# Mutations in an antibody Fv modelled against YgiN

The target was the quinol monooxygenase YgiN from Gammaproteobacteria.

Target sequence: MIYLVATIKTKPGCRDKVLSELLRVQPTVKKEEGCLQYEPLVDEVKLVPRQADYREDVVTVVEQWASVAHLEAHFATAHMQEYGQVVEPWVADVSLQLLRENID

Starting Fv, numbered sequentially along each of VH and VL: VH: QVQLVESGPALVKPTQTLTLTCSFSGFSLDNDRVGVSWIRQPPGKALEWLALIDDEDDKYYSSSLKTRLTISKDTSKSQVVLTMTNMDPVDTATYYCARVLYKFKFFVSFIDLWGRGTLVTVSS VL: QPVLTQPPSASGTPGQRVTISCSGSSSYMRRAVISWYQQVPGTAPKLLIYGNSLRPSGVPDRFSGSKSATSASLAISGLQSEDEADYYCAANRFLSRDFVVFGGGTKLTVL

This is the structural model for those sequences.
Amino acid sequence: MIYLVATIKTKPGCRDKVLSELLRVQPTVKKEEGCLQYEPLVDEVKLVPRQADYREDVVTVVEQWASVAHLEAHFATAHMQEYGQVVEPWVADVSLQLLRENID
Amino acid sequence: QVQLVESGPALVKPTQTLTLTCSFSGFSLDNDRVGVSWIRQPPGKALEWLALIDDEDDKYYSSSLKTRLTISKDTSKSQVVLTMTNMDPVDTATYYCARVLYKFKFFVSFIDLWGRGTLVTVSS
Amino acid sequence: QPVLTQPPSASGTPGQRVTISCSGSSSYMRRAVISWYQQVPGTAPKLLIYGNSLRPSGVPDRFSGSKSATSASLAISGLQSEDEADYYCAANRFLSRDFVVFGGGTKLTVL
């Protein structure tokens, strides 16, 4: 069981284009073997004290996969490779935070 | 214009250490989401990957050769250096340096440009 | 056992369509992203296909790539005499400690 937080920094004015493409591919990703969660998200306006500043040009994808091997296969799929080609002109950077439960 | 050029050619005796320098231009190896890789090809044989160093100074080595290989960069000189210890006649090959691109859209990397190659001969 | 297997040779006549295969175990191929390289004898390799099926700028659209559960294929349509070369598939996996694995290569002869 692993979790991934993908932070996509878009070029100015391009967030909704990237979000739209992620929402388009989301149903296909949710059918992949081992996909437990796949949620493209944007920052919320400030609703709680000490909330971090709003990031206008960021899409965050919150993911859960049964194993790291399933995540590896996800990146190798045709639909993710094609998604990447479509969004390339709109994306400035991508960072990944791979997380696990700390249960011993 | 992007270019990569290998040092050499080289003649090396068995057991000696090979040192190859890749001099490159047209990109930076410190913040451009790129890497430089070494690949070799023995005469008449297939390509074999050796090592990679990226813009974040992460280093990767062929699992079969990792004890013999060291890769490093000098970003101020636009150079990458490969060192391979304990050379043997079977290591005779053309050695290429090559640029690797990291594409966020594909979550993969690939070689987009190759140097011309340099012949390394290992003979007693 | 090589990780990626290519036929050692292929042939075609000008104008024909030729495919070159690259196969591996199902578990490997599902996790791999495939690239293809052309090497004209005496020269350095040149990228033809990355990301399973994507062409870099300057590569003619008569070159195409595809991938299935157990194999990848390079297709060359409208075969030309200058296509005579060695062709290598290459795989990288996000989790592999080896950046890339090459197939054994296929020598294409244009008859």

All structures and changes in binding described here came from computation, not from measurement.

## Trial 1: VH Lys103Arg

VH Lys103, in CDR-H3, formed a salt bridge with Glu88 on a target helix. The predicted effect of mutating it to arginine was that binding became neither stronger nor weaker than in the starting design, which remained the reference.

Arg103 kept the bridge and also packed against Glu88, while VH Phe107 gained contact with target Val94. Either positive side chain apparently sufficed to pair with the carboxylate.

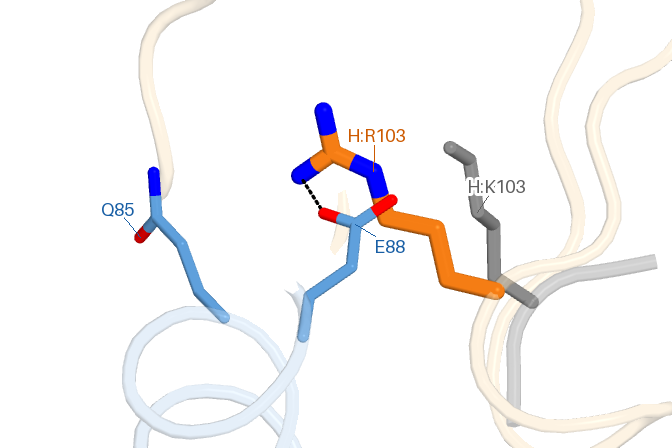
VH Lys103Arg near target Gln85 and Glu88, with the old side chain in gray, the new one in orange and target residues in blue. These views use one predicted model apiece and draw its polar contacts as dashes; only those that persist from model to model count as bonds in the text.

## Trial 2: VL Leu54Tyr

VL Leu54, in CDR-L2, rested against target Gln85. Of the reference and the Leu54Tyr variant, neither was predicted to be the better binder, and leucine was retained.

The tyrosine touched target Glu82 as well as Gln85. Covering more of this polar helical surface seemed to add little.

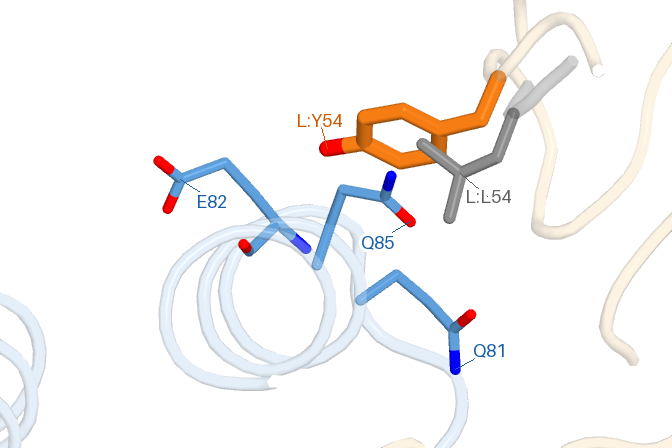
VL Leu54Tyr with target Gln81, Glu82 and Gln85.

## Trial 3: VL Ala32Tyr

VL Ala32, in CDR-L1, made only marginal contact with target Ala76. Introduced into the binder, Ala32Tyr gave a predicted affinity that was severely compromised, and the mutation was dropped.

The variant could not be placed on the target with confidence, so its contacts were unknown. One possibility is that the aromatic ring did not fit where a methyl group had sat.

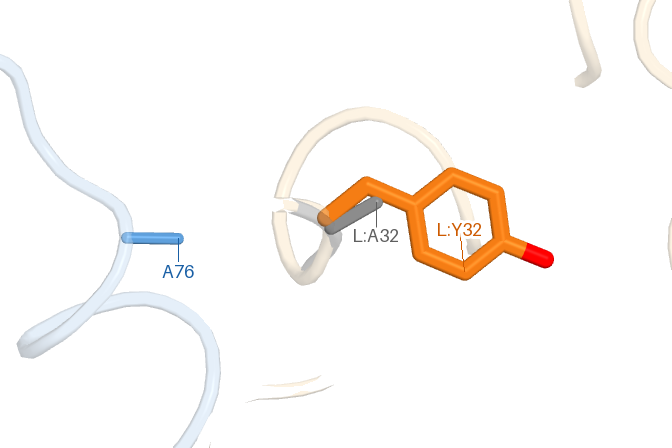
VL Ala32Tyr with target Ala76.

## Trial 4: VH Phe104Lys

VH Phe104, in CDR-H3, packed against target Val91 and Val94. The predicted effect of Phe104Lys was stronger binding, and this variant became the reference.

Lys104 itself held no persistent contact with the target. Elsewhere, VH Phe106 came to rest on target Glu88 and VL Phe94 on target Glu72, while VL Arg30 lost its salt bridge to target Glu33. The contacts did not clearly explain the gain, although the loop may have settled differently, and added positive charge may have suited the nearby acidic residues.

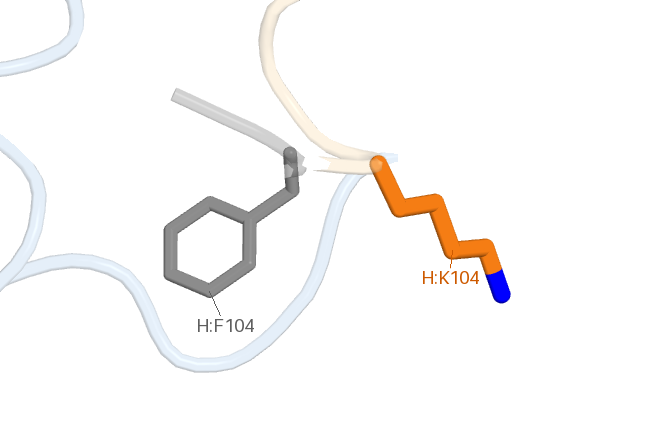
VH Phe104Lys, with the old binder laid onto the new pose and no target residue close enough to be drawn.

## Trial 5: VH Lys103Arg

In the reference carrying VH Lys104, VH Lys103 both packed against target Glu88 and formed a salt bridge with it. When Lys103Arg was compared with this reference, neither emerged as the better predicted binder, so lysine stayed.

Arginine reproduced both interactions. As in trial 1, the two basic residues appeared interchangeable here.

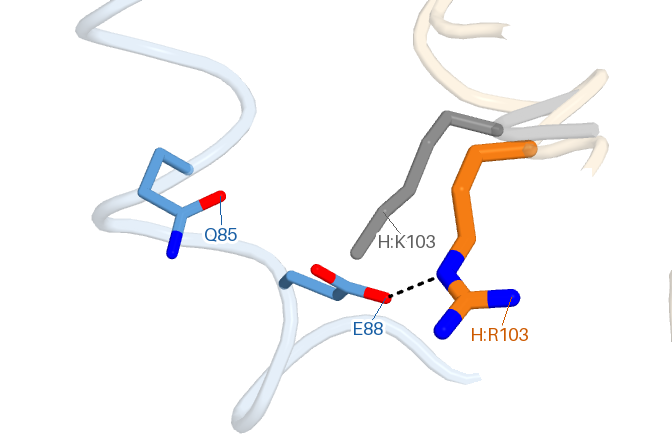
VH Lys103Arg in the Lys104 background, with target Gln85 and Glu88.

## Trial 6: VL Gly51Asp

VL Gly51, in CDR-L2, only grazed target Gln81. Introducing Gly51Asp gave a modelled affinity that was greatly reduced, and glycine was kept.

No reliable pose was obtained. Glycine takes up minimal space and allows backbone angles that other residues disfavor, and either property may have been needed here.

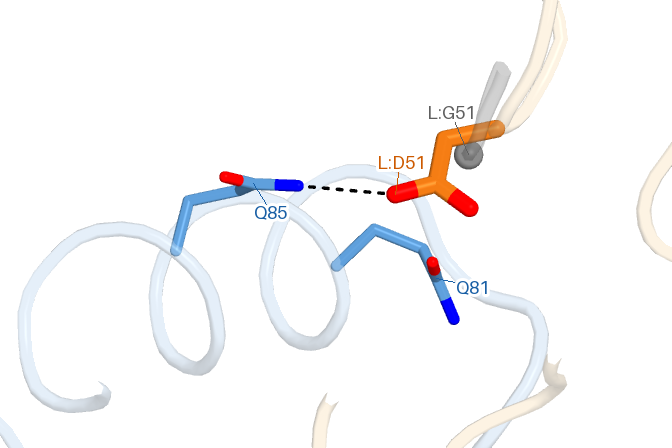
VL Gly51Asp with target Gln81 and Gln85.

## Trial 7: VH Phe106Asn

VH Phe106, in CDR-H3, lay against Gly84, Val87 and Glu88 of a target helix. The expected effect of Phe106Asn was weaker binding, and the reference was unchanged.

Asn106 still touched Gly84 and made hydrogen bonds with target Gln81, involving the backbone of each residue, but it no longer packed on Val87 or Glu88. VH Lys104 gained a salt bridge to target Asp93, VH Lys105 moved from target Val94 to Glu88, and VL Phe94 lost contact with target Glu72. The new polar interactions probably did not make up for removing a large nonpolar side chain from the helix.

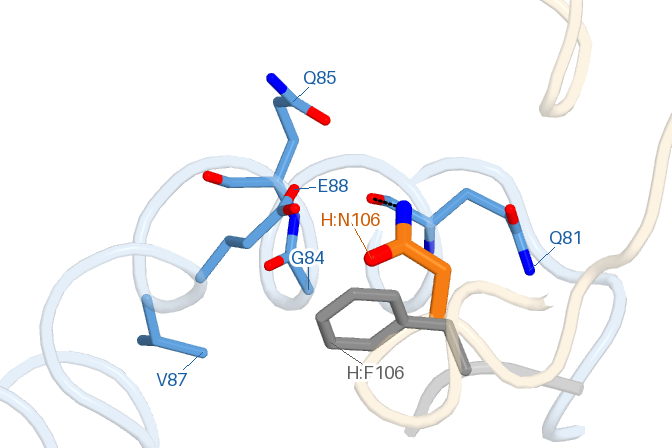
VH Phe106Asn with target Gln81, Gly84, Gln85, Val87 and Glu88.

## Trial 8: VL Leu54Lys

VL Leu54 still packed against target Gln85. Between the reference and the Leu54Lys variant, the better predicted binder was the reference, which was retained.

Lys54 also lay on Gln85 but formed no salt bridge with nearby target Glu82. VL Tyr50 lost its hydrogen bond to Gln85, although VL Arg30 regained its bridge to target Glu33. Since tyrosine had been tolerated, the position may prefer an uncharged side chain with a broad packing surface.

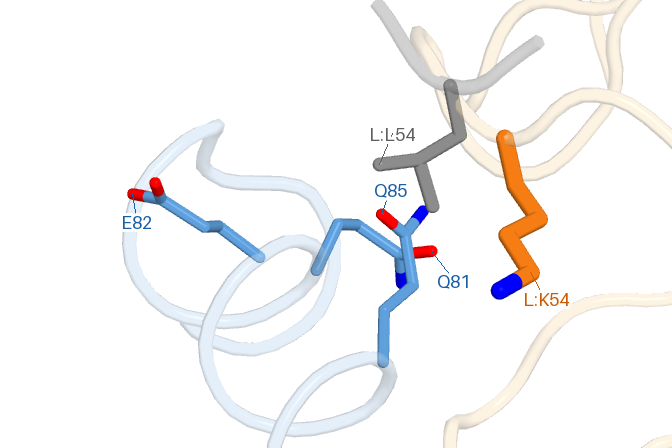
VL Leu54Lys with target Gln81, Glu82 and Gln85.

## Trial 9: VH Lys105Ser

VH Lys105, in CDR-H3, hydrogen-bonded to the backbone of target Val91 and packed on target Val94. Introduced into the binder, Lys105Ser gave an improved predicted affinity and was carried forward with Phe104Lys as the new reference.

Ser105 sat against target Gly84 and hydrogen-bonded to target Glu88 through both its hydroxyl and its backbone. VH Lys104 now packed on target Val91 and made a backbone hydrogen bond to Glu88, and VH Arg33 gained a salt bridge to target Asp93. VH Phe106 lost contact with Glu88, as did VL Phe94 with target Glu72. The small serine probably let the loop approach the helix closely enough for its main chain to take part.

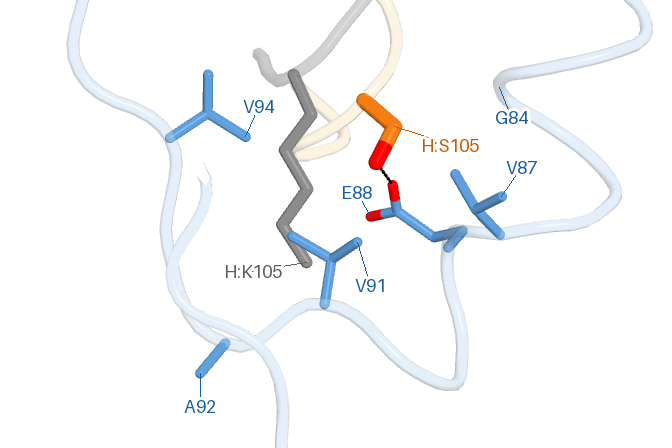
VH Lys105Ser with target Gly84, Val87, Glu88, Val91, Ala92 and Val94.

## Trial 10: VL Gly51Ile

VL Gly51 remained at the edge of contact with target Gln81. The computed effect of Gly51Ile was much weaker binding, and the mutation was discarded.

Ile51 packed on Gln81, but VL Val33 lost its own contact with that residue. The hydrogen bonds from VL Tyr50 to target Gln85 and from VL Asn52 to the backbone of target Ala76 also disappeared. The branched side chain seemed to make its contact by displacing its neighbors.

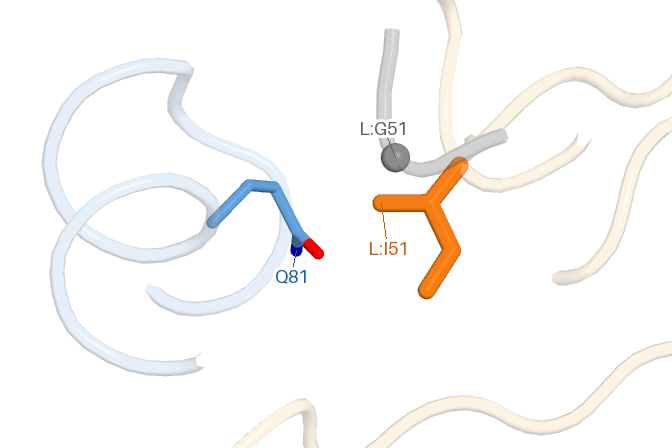
VL Gly51Ile with target Gln81.

## Trial 11: VL Tyr50Arg

VL Tyr50, a framework residue adjoining CDR-L2, hydrogen-bonded to target Gln85. Of the reference and the Tyr50Arg variant, neither was computed to bind better, and tyrosine stayed.

Arg50 also hydrogen-bonded to Gln85. Reaching the glutamine amide with a polar group apparently mattered more than aromaticity or charge.

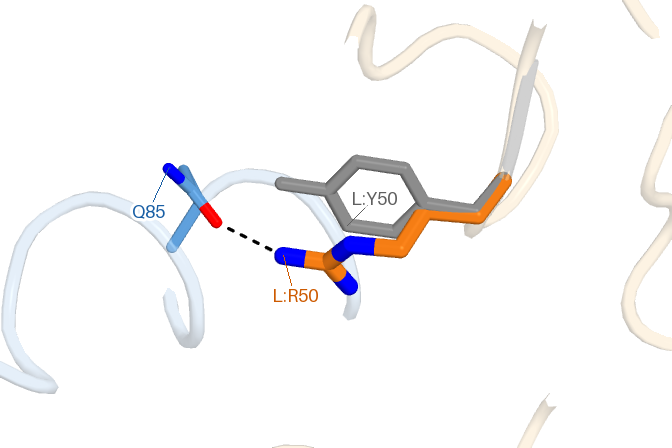
VL Tyr50Arg with target Gln85.

## Trial 12: VL Phe94His

VL Phe94, in CDR-L3, packed against target Phe75. With Phe94His introduced, the predicted affinity was compromised, so the reference stood.

His94 still touched Phe75, but VL Arg93 no longer packed on target Glu72, nor VL Leu95 on target Val68. The smaller, more polar ring was probably a poorer partner for phenylalanine and seated CDR-L3 less firmly along the helix.

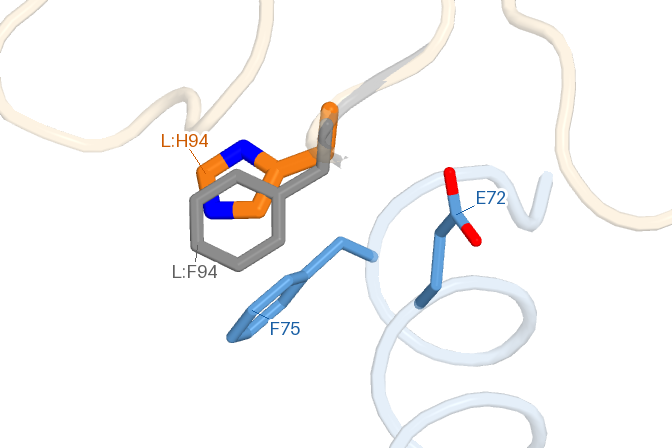
VL Phe94His with target Glu72 and Phe75.

## Trial 13: VL Gly51Leu

VL Gly51, in slight contact with target Gln81, was next mutated to leucine. The expected effect was that binding became far weaker, and glycine was again retained.

Leu51 scarcely reached Gln81, yet VL Val33, Tyr50 and Asn52 lost the same interactions as with isoleucine. An acidic residue and two aliphatic ones had fared similarly, which pointed to a constraint of space or backbone shape rather than polarity.

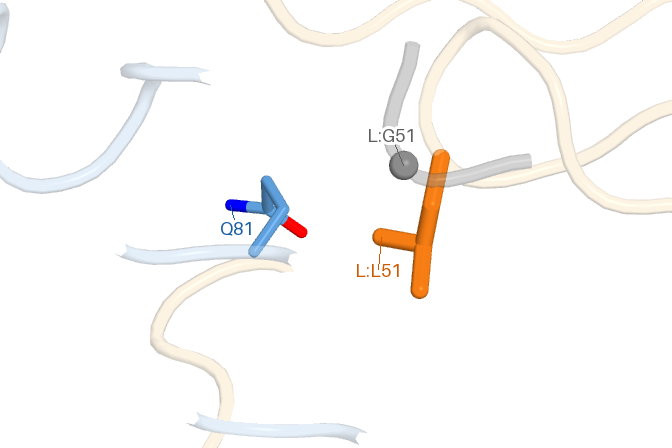
VL Gly51Leu with target Gln81.

## Trial 14: VL Val33Glu

VL Val33, in CDR-L1, packed against target Ala76 and Gln81. Of the reference and the Val33Glu variant, the reference was by far the better predicted binder and was kept.

Glu33 of VL preserved both contacts and added a hydrogen bond to Gln81, while VL Arg30 gained a salt bridge to the target's own Glu33. However, VH Lys104 came away from target Val91 and Ala92, and VL Lys67 lost a hydrogen bond to the backbone of Ala76. Partly burying a carboxylate in a snug site probably cost more than the new interactions returned.

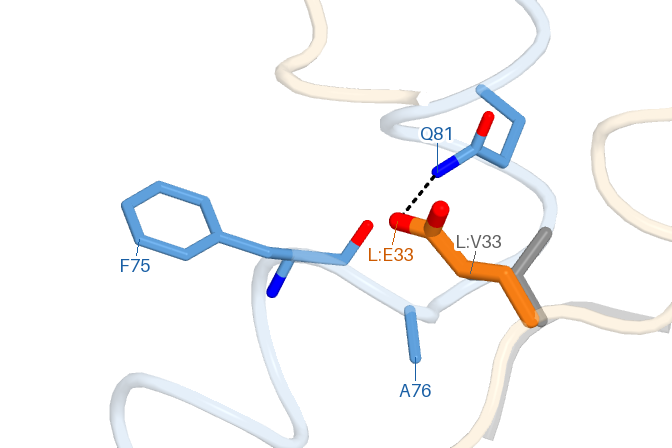
VL Val33Glu with target Phe75, Ala76 and Gln81.

## Trial 15: VL Val33Phe

VL Val33, lying on target Ala76 and Gln81, was then mutated to phenylalanine. The resulting modelled affinity was reduced, and valine was retained.

Phe33 touched the same residues, and VH Ser105 and Phe106 gained packing on target Glu88. VL Asn52 switched its hydrogen bond from the Ala76 backbone to Gln81, VL Tyr50 lost its bond to target Gln85, and VH Lys104 left target Ala92. Together with the glutamate result, this suggested a site suited to a compact nonpolar residue, with charge more disruptive than bulk.

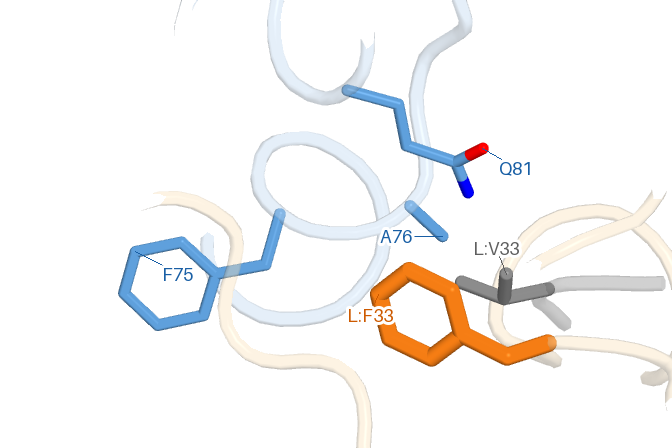
VL Val33Phe with target Phe75, Ala76 and Gln81.

## Trial 16: VH Phe106Met

In the current reference, VH Phe106 packed against target Gly84 and Gln85. The predicted effect of Phe106Met was stronger binding, and the variant became the reference.

Met106 packed on target Gln81 and Gly84, and its backbone hydrogen-bonded to Gln81. VH Lys103 gained a hydrogen bond to Gln85, while VH Ser105 lost its side-chain bond to target Glu88. Asparagine had also made a backbone bond to Gln81, in an earlier background, so that bond alone was unlikely to explain the gain. Methionine probably combined it with a flexible nonpolar surface that could follow the helix.

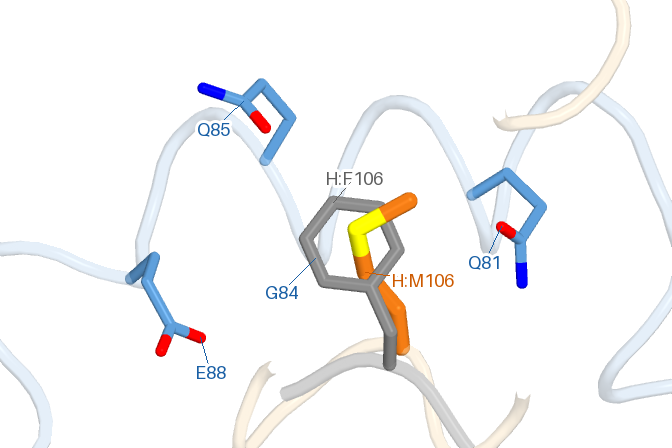
VH Phe106Met with target Gln81, Gly84, Gln85 and Glu88.

## Final design

The best design carried VH Phe104Lys, Lys105Ser and Phe106Met, all in CDR-H3, with VL unchanged. It was predicted to bind far better than the starting Fv, and its interface was modelled with confidence.

Final sequence: VH: QVQLVESGPALVKPTQTLTLTCSFSGFSLDNDRVGVSWIRQPPGKALEWLALIDDEDDKYYSSSLKTRLTISKDTSKSQVVLTMTNMDPVDTATYYCARVLYKKSMFVSFIDLWGRGTLVTVSS VL: QPVLTQPPSASGTPGQRVTISCSGSSSYMRRAVISWYQQVPGTAPKLLIYGNSLRPSGVPDRFSGSKSATSASLAISGLQSEDEADYYCAANRFLSRDFVVFGGGTKLTVL

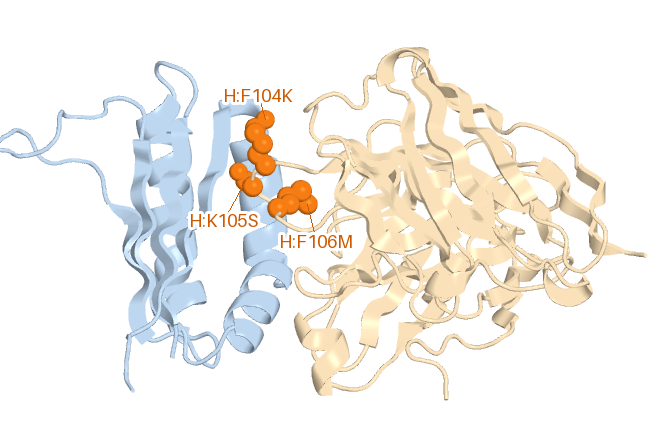
The whole final complex, with the target in pale blue, the binder in pale orange and the side chains that differ from the start as orange spheres.

## What the predictions favor against YgiN

The modelled interface centered on the largely helical target surface from Val68 to Glu88. Against target Gln81 to Glu88, the predictions favored a CDR-H3 that lay close enough to make backbone hydrogen bonds. It carried lysine or arginine at VH 103, lysine at 104, a small serine at 105 and a flexible, nonpolar methionine at 106. In the final model, VH Lys104 formed the salt bridge to Glu88 and packed on target Val91 and Ala92.

Nonpolar target residues were met by hydrophobic side chains: Phe75 by VL Phe94 and VH Phe107, Val94 and Leu96 by VH Phe107, and Val68 by VL Leu95. Arginines paired with the surrounding acids: VH Arg33 with target Asp93, VL Arg30 with target Glu33, and VL Arg31 and Arg93 with target Glu72. Of these positions, only VL 94 was varied, and phenylalanine was preferred to histidine.

Near target Ala76 and Gln81, the predictions favored small residues, namely VL Ala32, Val33 and Gly51, with VL Asn52 and Lys67 bonding to the Ala76 backbone. Target Gln85 accepted tyrosine or arginine as a hydrogen-bond partner at VL 50, and leucine or tyrosine as a packing partner at VL 54. The predictions argued most strongly against replacing VL Gly51 or placing tyrosine at VL 32 or glutamate at VL 33. They also disfavored phenylalanine at VL 33, lysine at VL 54 and asparagine at VH 106.